# A nanobody against bacterial acyl carrier protein

The starting design is a 119-residue nanobody (VHH) that sits against a largely helical face of a bacterial acyl carrier protein, using all three CDRs and part of its framework. Every structure and binding effect described here is computed rather than measured.

Target sequence: MELEKLKEIIARELQHVKKEEITEDSRFVEDLNADSLDIVQIIMGIEEEFGIEIPEEASFQIKTVGEAHKAILKALGK

Starting design: EVQLLESGGGEVQPGGSLRLSCAASGFTFSDSDMSWYRQAPGKQREWVSVISSSGVIYYAESVKGRFTISRDNAKNTLYLQMSSLRAEDTAVYYCAKLVIEDGALISYWGQGTLVTVKP

The two are predicted to dock like this:
């Protein structure tokens, strides 16, 4: 399930965040305290896990976990 | 105003090496997370490497072990040492400043420097 894998990646890269605390409404910066390096690492982890490429410009529009989930599904054709 | 000027690109044979430089101005370089990314003809722009203001480094899998990012805060300069170059590394390479604005990651990037690895 793509959402669960996304949460696993986020919790792996943000060691202060537990997977159980993550919702689709969670904001990477304001709620999960991600910095710019954390966000790049999360993006690269997504690309490796799902075998997709996320354009740099698309990352500008992604502020929440739900938005990242939708971007993953779109890249996978779903 | 953020200004980034890349240099050091050129033609090189497979297996060769180049060092790219990025002169930065218009912001506090030592407090900034910096990165390199590249765009090959007909492809999307992709990440190459990032270095945080505190010196934490991450590389894209495709360049691990071949490229080294570094910074010299006294000279406001970002570097990318490239070795074991392959034809697939041919691209315009961009220096970027990473910023969180309005809850999202954005990049301010320069004009780029062309690296051509000839077969």
């Amino acid at each position: 399930m793509e959402l669960e894998k996304l949460k696993e990646i986020i919790a792996r890269e943000l060691q202060h965040v537990k997977k159980e605390e993550i919702t689709e409404d969670s904001r990477f910066v304001e709620d999960l305290n991600a910095d710019s390096l954390d966000i790049v690492q999360i993006i690269m982890g997504i690309e490796e896990e799902f075998g997709i490429e996320i354009p740099e410009e698309a990352s500008f529009q992604i502020k929440t976990v739900g938005e990242a989930h939708k971007a993953i599904l779109k890249a996978l054709g779903k | 105003e953020v200004q980034l000027l890349e240099s050091g690109g050129g033609e090189v044979q497979p297996g060769g090496s180049l060092r790219l430089s990025c002169a930065a101005s218009g912001f506090t370089f030592s407090d900034s997370d910096m990165s390199w990314y590249r765009q090959a003809p007909g492809k999307q722009r992709e990440w190459v490497s990032v270095i945080s203001s505190s010196g934490v480094i991450y590389y894209a899998e495709s360049v691990k072990g071949r490229f080294t990012i570094s910074r010299d805060n006294a000279k406001n300069t970002l570097y990318l040492q490239m070795s074991s170059l392959r034809a697939e590394d041919t691209a315009v390479y961009y220096c970027a400043k990473l910023v969180i604005e309005d809850g999202a990651l954005i990049s301010y990037w320069g004009q780029g420097t062309l690296v051509t690895v000839k077969p």

Numbering is sequential along each chain, with no antibody scheme. In CDR1, D33 hydrogen-bonds to target S36. In CDR2, V50 and V56 rest against target L37, and Y58 against target Q41. Framework W47 covers target V40 and M44. CDR3 lays nonpolar side chains over target V29, S36, I39, V40 and F60, and makes polar contacts with target E56 and K63.

Each candidate is made from, and compared with, the template: the best design so far.

## CDR3 and the target's E56–K63 stretch

D102E/I106M leaves the ranking about unchanged. The longer E102 keeps the backbone hydrogen bond to target K63 but loses the salt bridge and packing there. M106 meets target F60 as isoleucine did, and binder Y37 gains contact with target E56. The starting design remains the template.

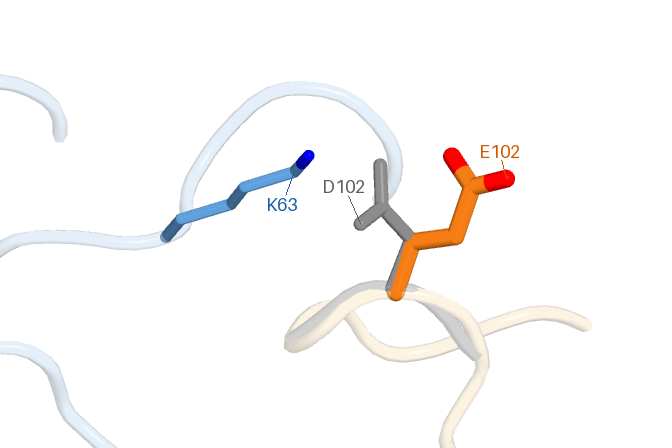
D102E beside target K63, with the old side chain gray, the new one orange and target residues blue. Each close-up shows one of several predicted models, with close polar atoms joined by dashes; the text follows the consensus of the predictions, so the two can differ.

Y58R/A104Y ranks higher and becomes the template. Alanine touched only target F60, whereas the tyrosine spans F60, Q61, I62 and K63; binder R58 still lies against target Q41. Binder Y37 and W47 gain contacts with target E56 and I43, respectively. The broader packing may outweigh two apparent costs: binder D102 loses its hydrogen bond and salt bridge to target K63, and binder E46 approaches the like-charged target E53.

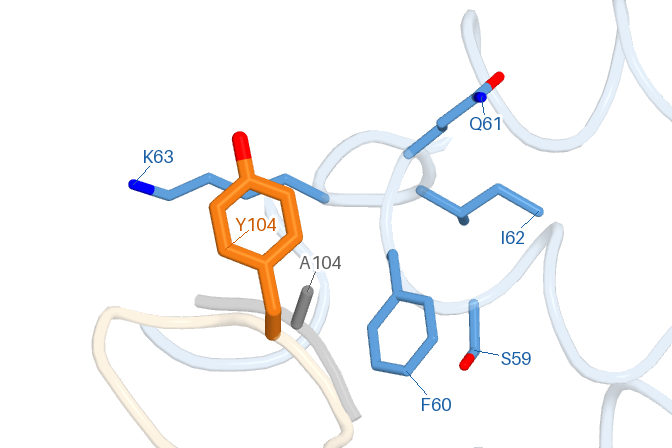
A104Y with target residues S59 through K63.

With L105V/S107R, computed binding goes down, and no reliable pose emerges. In the template, L105 contacts target S36 and I39, while S107 hydrogen-bonds to target E56. Valine may be too short for that packing, or arginine too bulky despite its complementary charge.

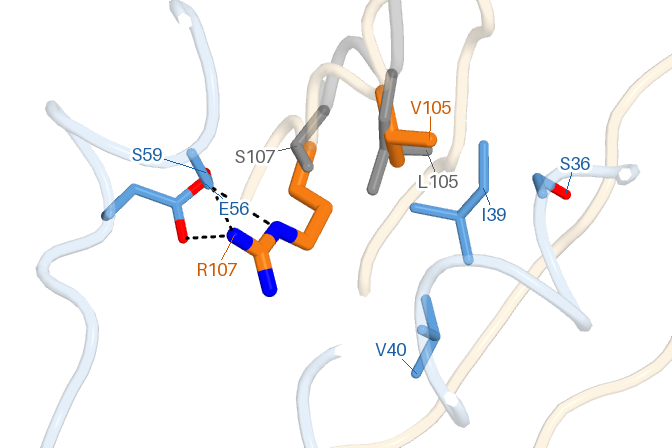
L105V/S107R with target S36, I39, V40, E56 and S59.

I100R/Y104Q is strongly disfavored by the calculation, and its placement is uncertain. It puts a charge where I100 lay against target V29 and S36, and removes the ring that covered target F60 through K63. Either change could be responsible.

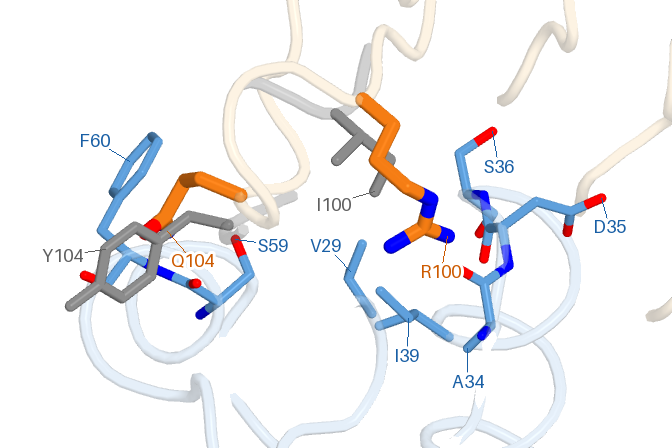
I100R/Y104Q laid onto the template's pose, near target V29, S36 and F60.

## Around target S36 and L37, and across to F60

Predicted affinity rises sharply with L98Q/S107M, which is carried forward. L98 only grazed target S36 and V40; Q98 both packs against S36 and hydrogen-bonds to it. M107 trades serine's hydrogen bond with target E56 for contact with target F60. An amide beside serine and a nonpolar chain beside phenylalanine are both plausible matches, though their contributions cannot be separated.

The pose also shifts. Framework Q44 now hydrogen-bonds to the backbone of target I54, and framework R45 forms a salt bridge with target E56. Binder E46 no longer crowds target E53, while the recently gained contacts of binder Y37 and W47 disappear.

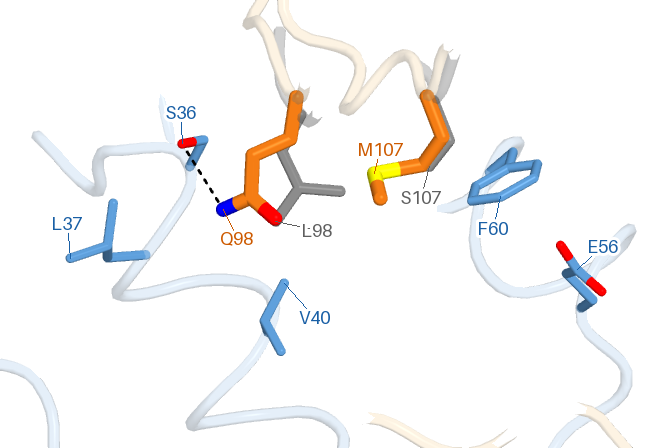
L98Q/S107M with target S36, L37, V40, E56 and F60.

S52F/Y104D ranks far lower, with no dependable model of the complex. Phenylalanine may not fit where the small S52 meets target L37. Aspartate could in principle pair with target K63, but it lacks the broad surface that tyrosine presents to that residue and target Q61.

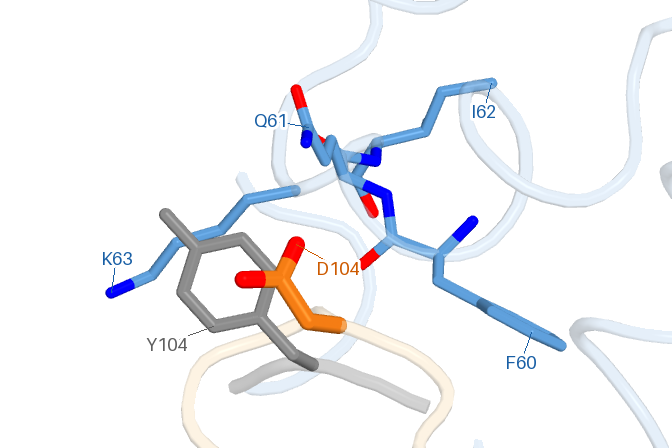
Y104D superimposed on the template's pose, with target F60 through K63.

For Q98H/Y104L, computed binding goes down steeply. The mutated residues' contacts do not explain this: H98 still hydrogen-bonds to target S36, and L104 still touches target Q61 and K63. The cost may lie elsewhere, since binder D33 and S52 lose contact with target L37, and binder Q44 loses its bond to target I54.

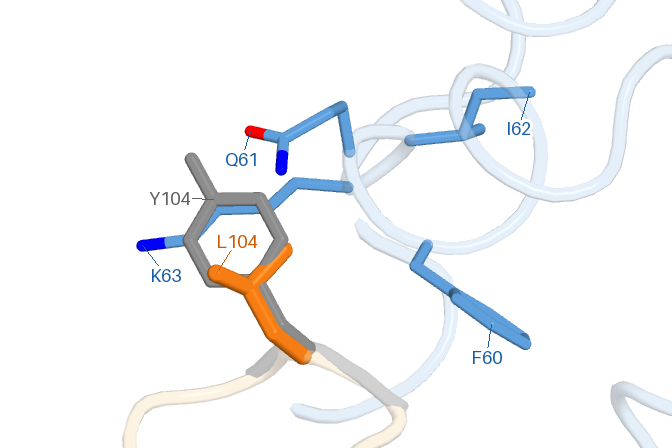
Y104L with target F60, Q61, I62 and K63.

I100L makes essentially no difference to the ranking and is not kept. Leucine reaches the same target residues, V29, D35 and S36, suggesting that either branching pattern fits here.

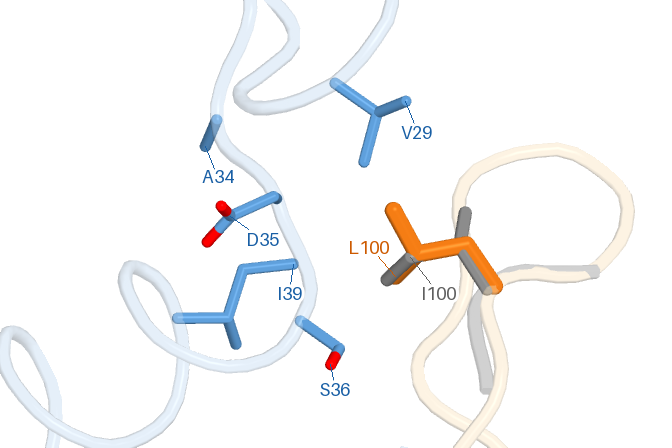
I100L with target V29, A34, D35, S36 and I39.

The calculation disfavors D33E/V50I. E33 retains the hydrogen bond to target S36 but leaves target L37, which I50 still touches. Binder Y37 and W47 rearrange their packing, and binder Q44 and R45 lose their polar links to target I54 and E56. The slightly larger side chains may change how the framework sits.

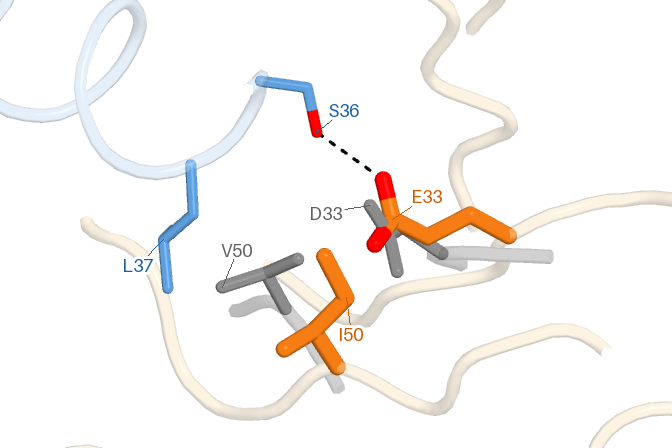
D33E/V50I with target S36 and L37.

## CDR3 between target I39 and K63

L105N/M107R ranks much lower and cannot be placed with confidence. The template's L105 lies against target S36 and I39, and its M107 against target F60. An amide and a charged group probably suit these largely nonpolar contacts poorly.

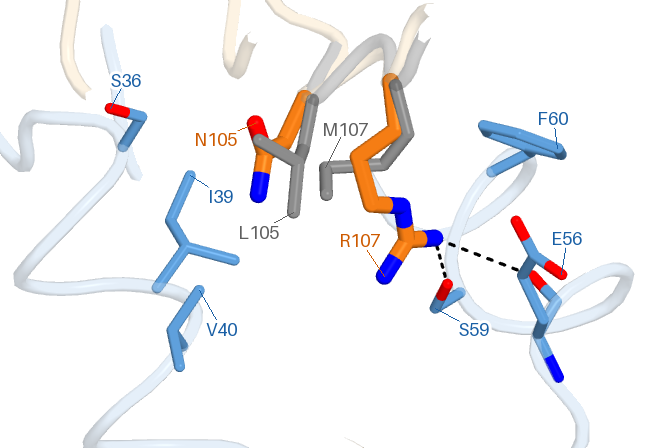
L105N/M107R with target S36, I39, E56 and F60.

Y104H is favored by the calculation and joins the template. Histidine keeps tyrosine's contacts with target Q61 and K63 and adds a hydrogen bond to the backbone of target F60. Binder L105 gains a backbone-to-backbone bond with that same residue, and binder D102 recovers its salt bridge with target K63. The smaller polar ring appears to let the loop settle more closely.

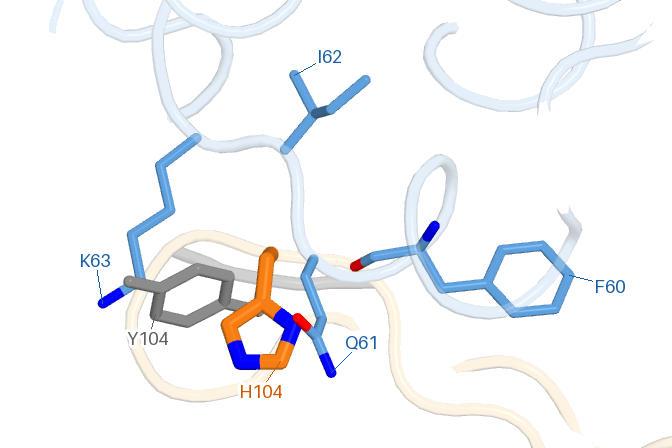
Y104H with target F60 through K63.

Predicted affinity falls sharply with I100L/L105N, and the binding mode is unresolved. Because I100L alone was neutral in the previous template, L105N is the likelier cause. It replaces a leucine that now nestles against target S36, I39 and F60 with a polar side chain of similar size.

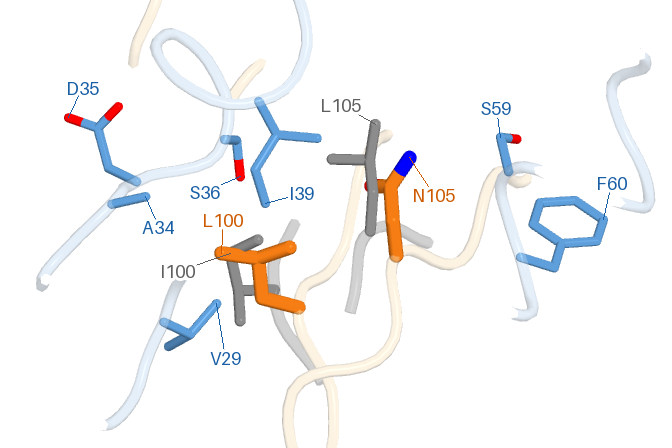
I100L/L105N laid onto the template's pose, with target V29, S36, I39 and F60.

## Along the target's S36–Q41 helix

Q98F ranks far below the template and yields no trustworthy pose. Phenylalanine cannot reproduce glutamine's side-chain hydrogen bonding at target S36, and its rigid ring may crowd the site.

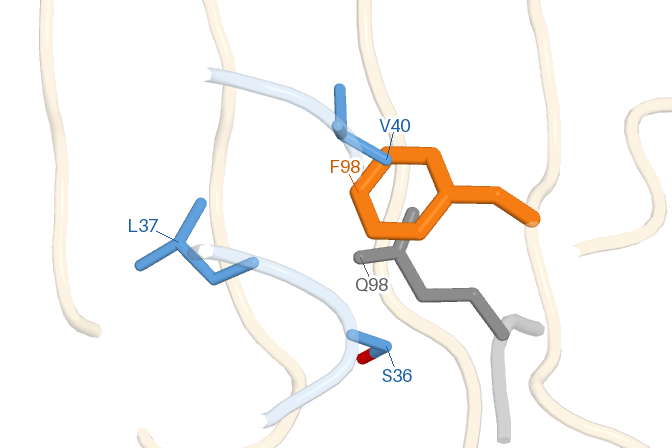
Q98F with target S36, L37 and V40.

Q98F/I100Y is also heavily disfavored, again without a settled pose. Tyrosine adds bulk where I100 meets target V29, D35 and S36. Since Q98F alone causes a large drop, however, this candidate says little about tyrosine at position 100.

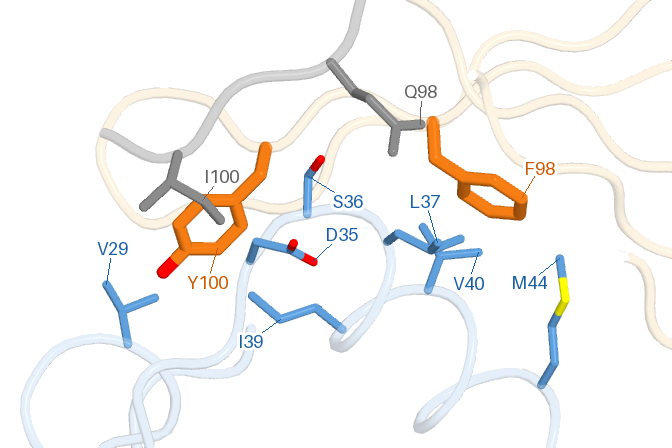
Q98F/I100Y with target V29, D35, S36, L37 and V40.

With R58T, computed binding goes down. Arginine lies along target Q41, whereas the shorter threonine hardly reaches it. Reach seems to matter here, consistent with the original tyrosine making the same contact.

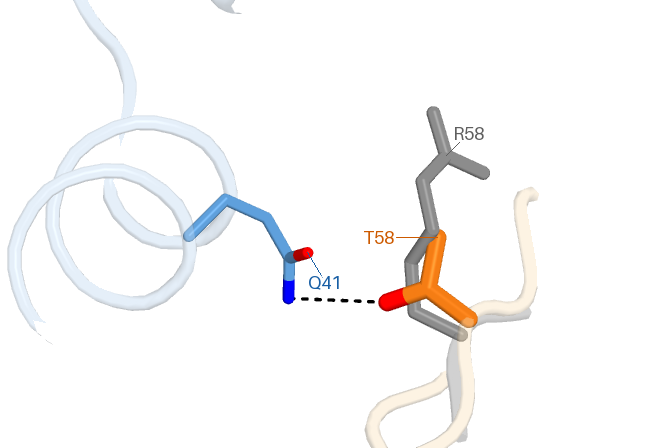
R58T beside target Q41.

D102Y/L105F ranks far lower, and the calculation finds no convincing arrangement for it. Tyrosine removes the charge that pairs with target K63, while phenylalanine may overfill leucine's space among target S36, I39 and F60. Neither mutation is tested alone.

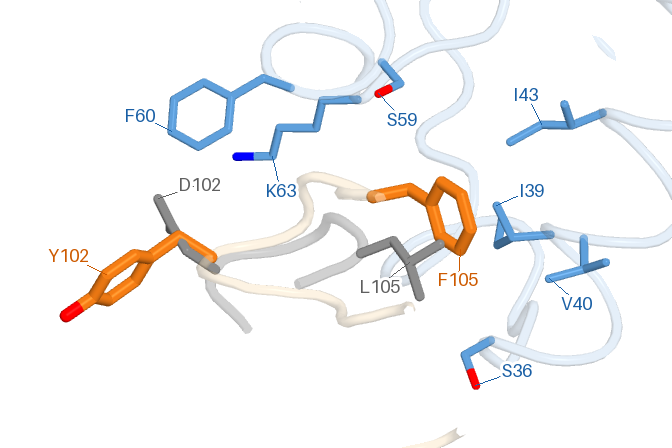
D102Y/L105F with target S36, I39, F60 and K63.

## The whole interface

The best design is Y58R/L98Q/A104H/S107M relative to the start. It ranks far higher than the starting design, and its interface is predicted with confidence.

Final design: EVQLLESGGGEVQPGGSLRLSCAASGFTFSDSDMSWYRQAPGKQREWVSVISSSGVIRYAESVKGRFTISRDNAKNTLYLQMSSLRAEDTAVYYCAKQVIEDGHLIMYWGQGTLVTVKP

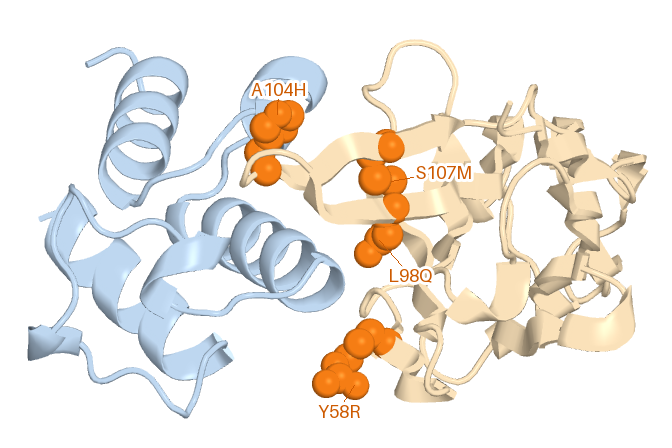
The final complex, with the target pale blue, the binder pale orange and the side chains that differ from the start as orange spheres.

The predictions favor a binder that hydrogen-bonds to target S36, here through D33 and Q98, and covers the nonpolar surface nearby. Isoleucine or leucine at binder position 100 suits target V29, L105 fits against target I39 and F60, and M107 adds packing on target F60. At binder position 104, the favored residue is histidine, a compact ring that can both pack and bond to the target backbone.

Around this core, the favored design keeps small CDR2 side chains against target L37, a long one at position 58 against target Q41, and W47 over target V40 and M44. Binder D102 and R45 pair with target K63 and E56, and binder Q44 bonds to the target backbone.

The predictions argue against phenylalanine at binder position 98 and a short side chain at 58. With less certainty, because the mutations come in pairs, they also discourage replacing L105, removing the ring at 104, placing arginine at 100 or 107, and enlarging the residues that face target L37.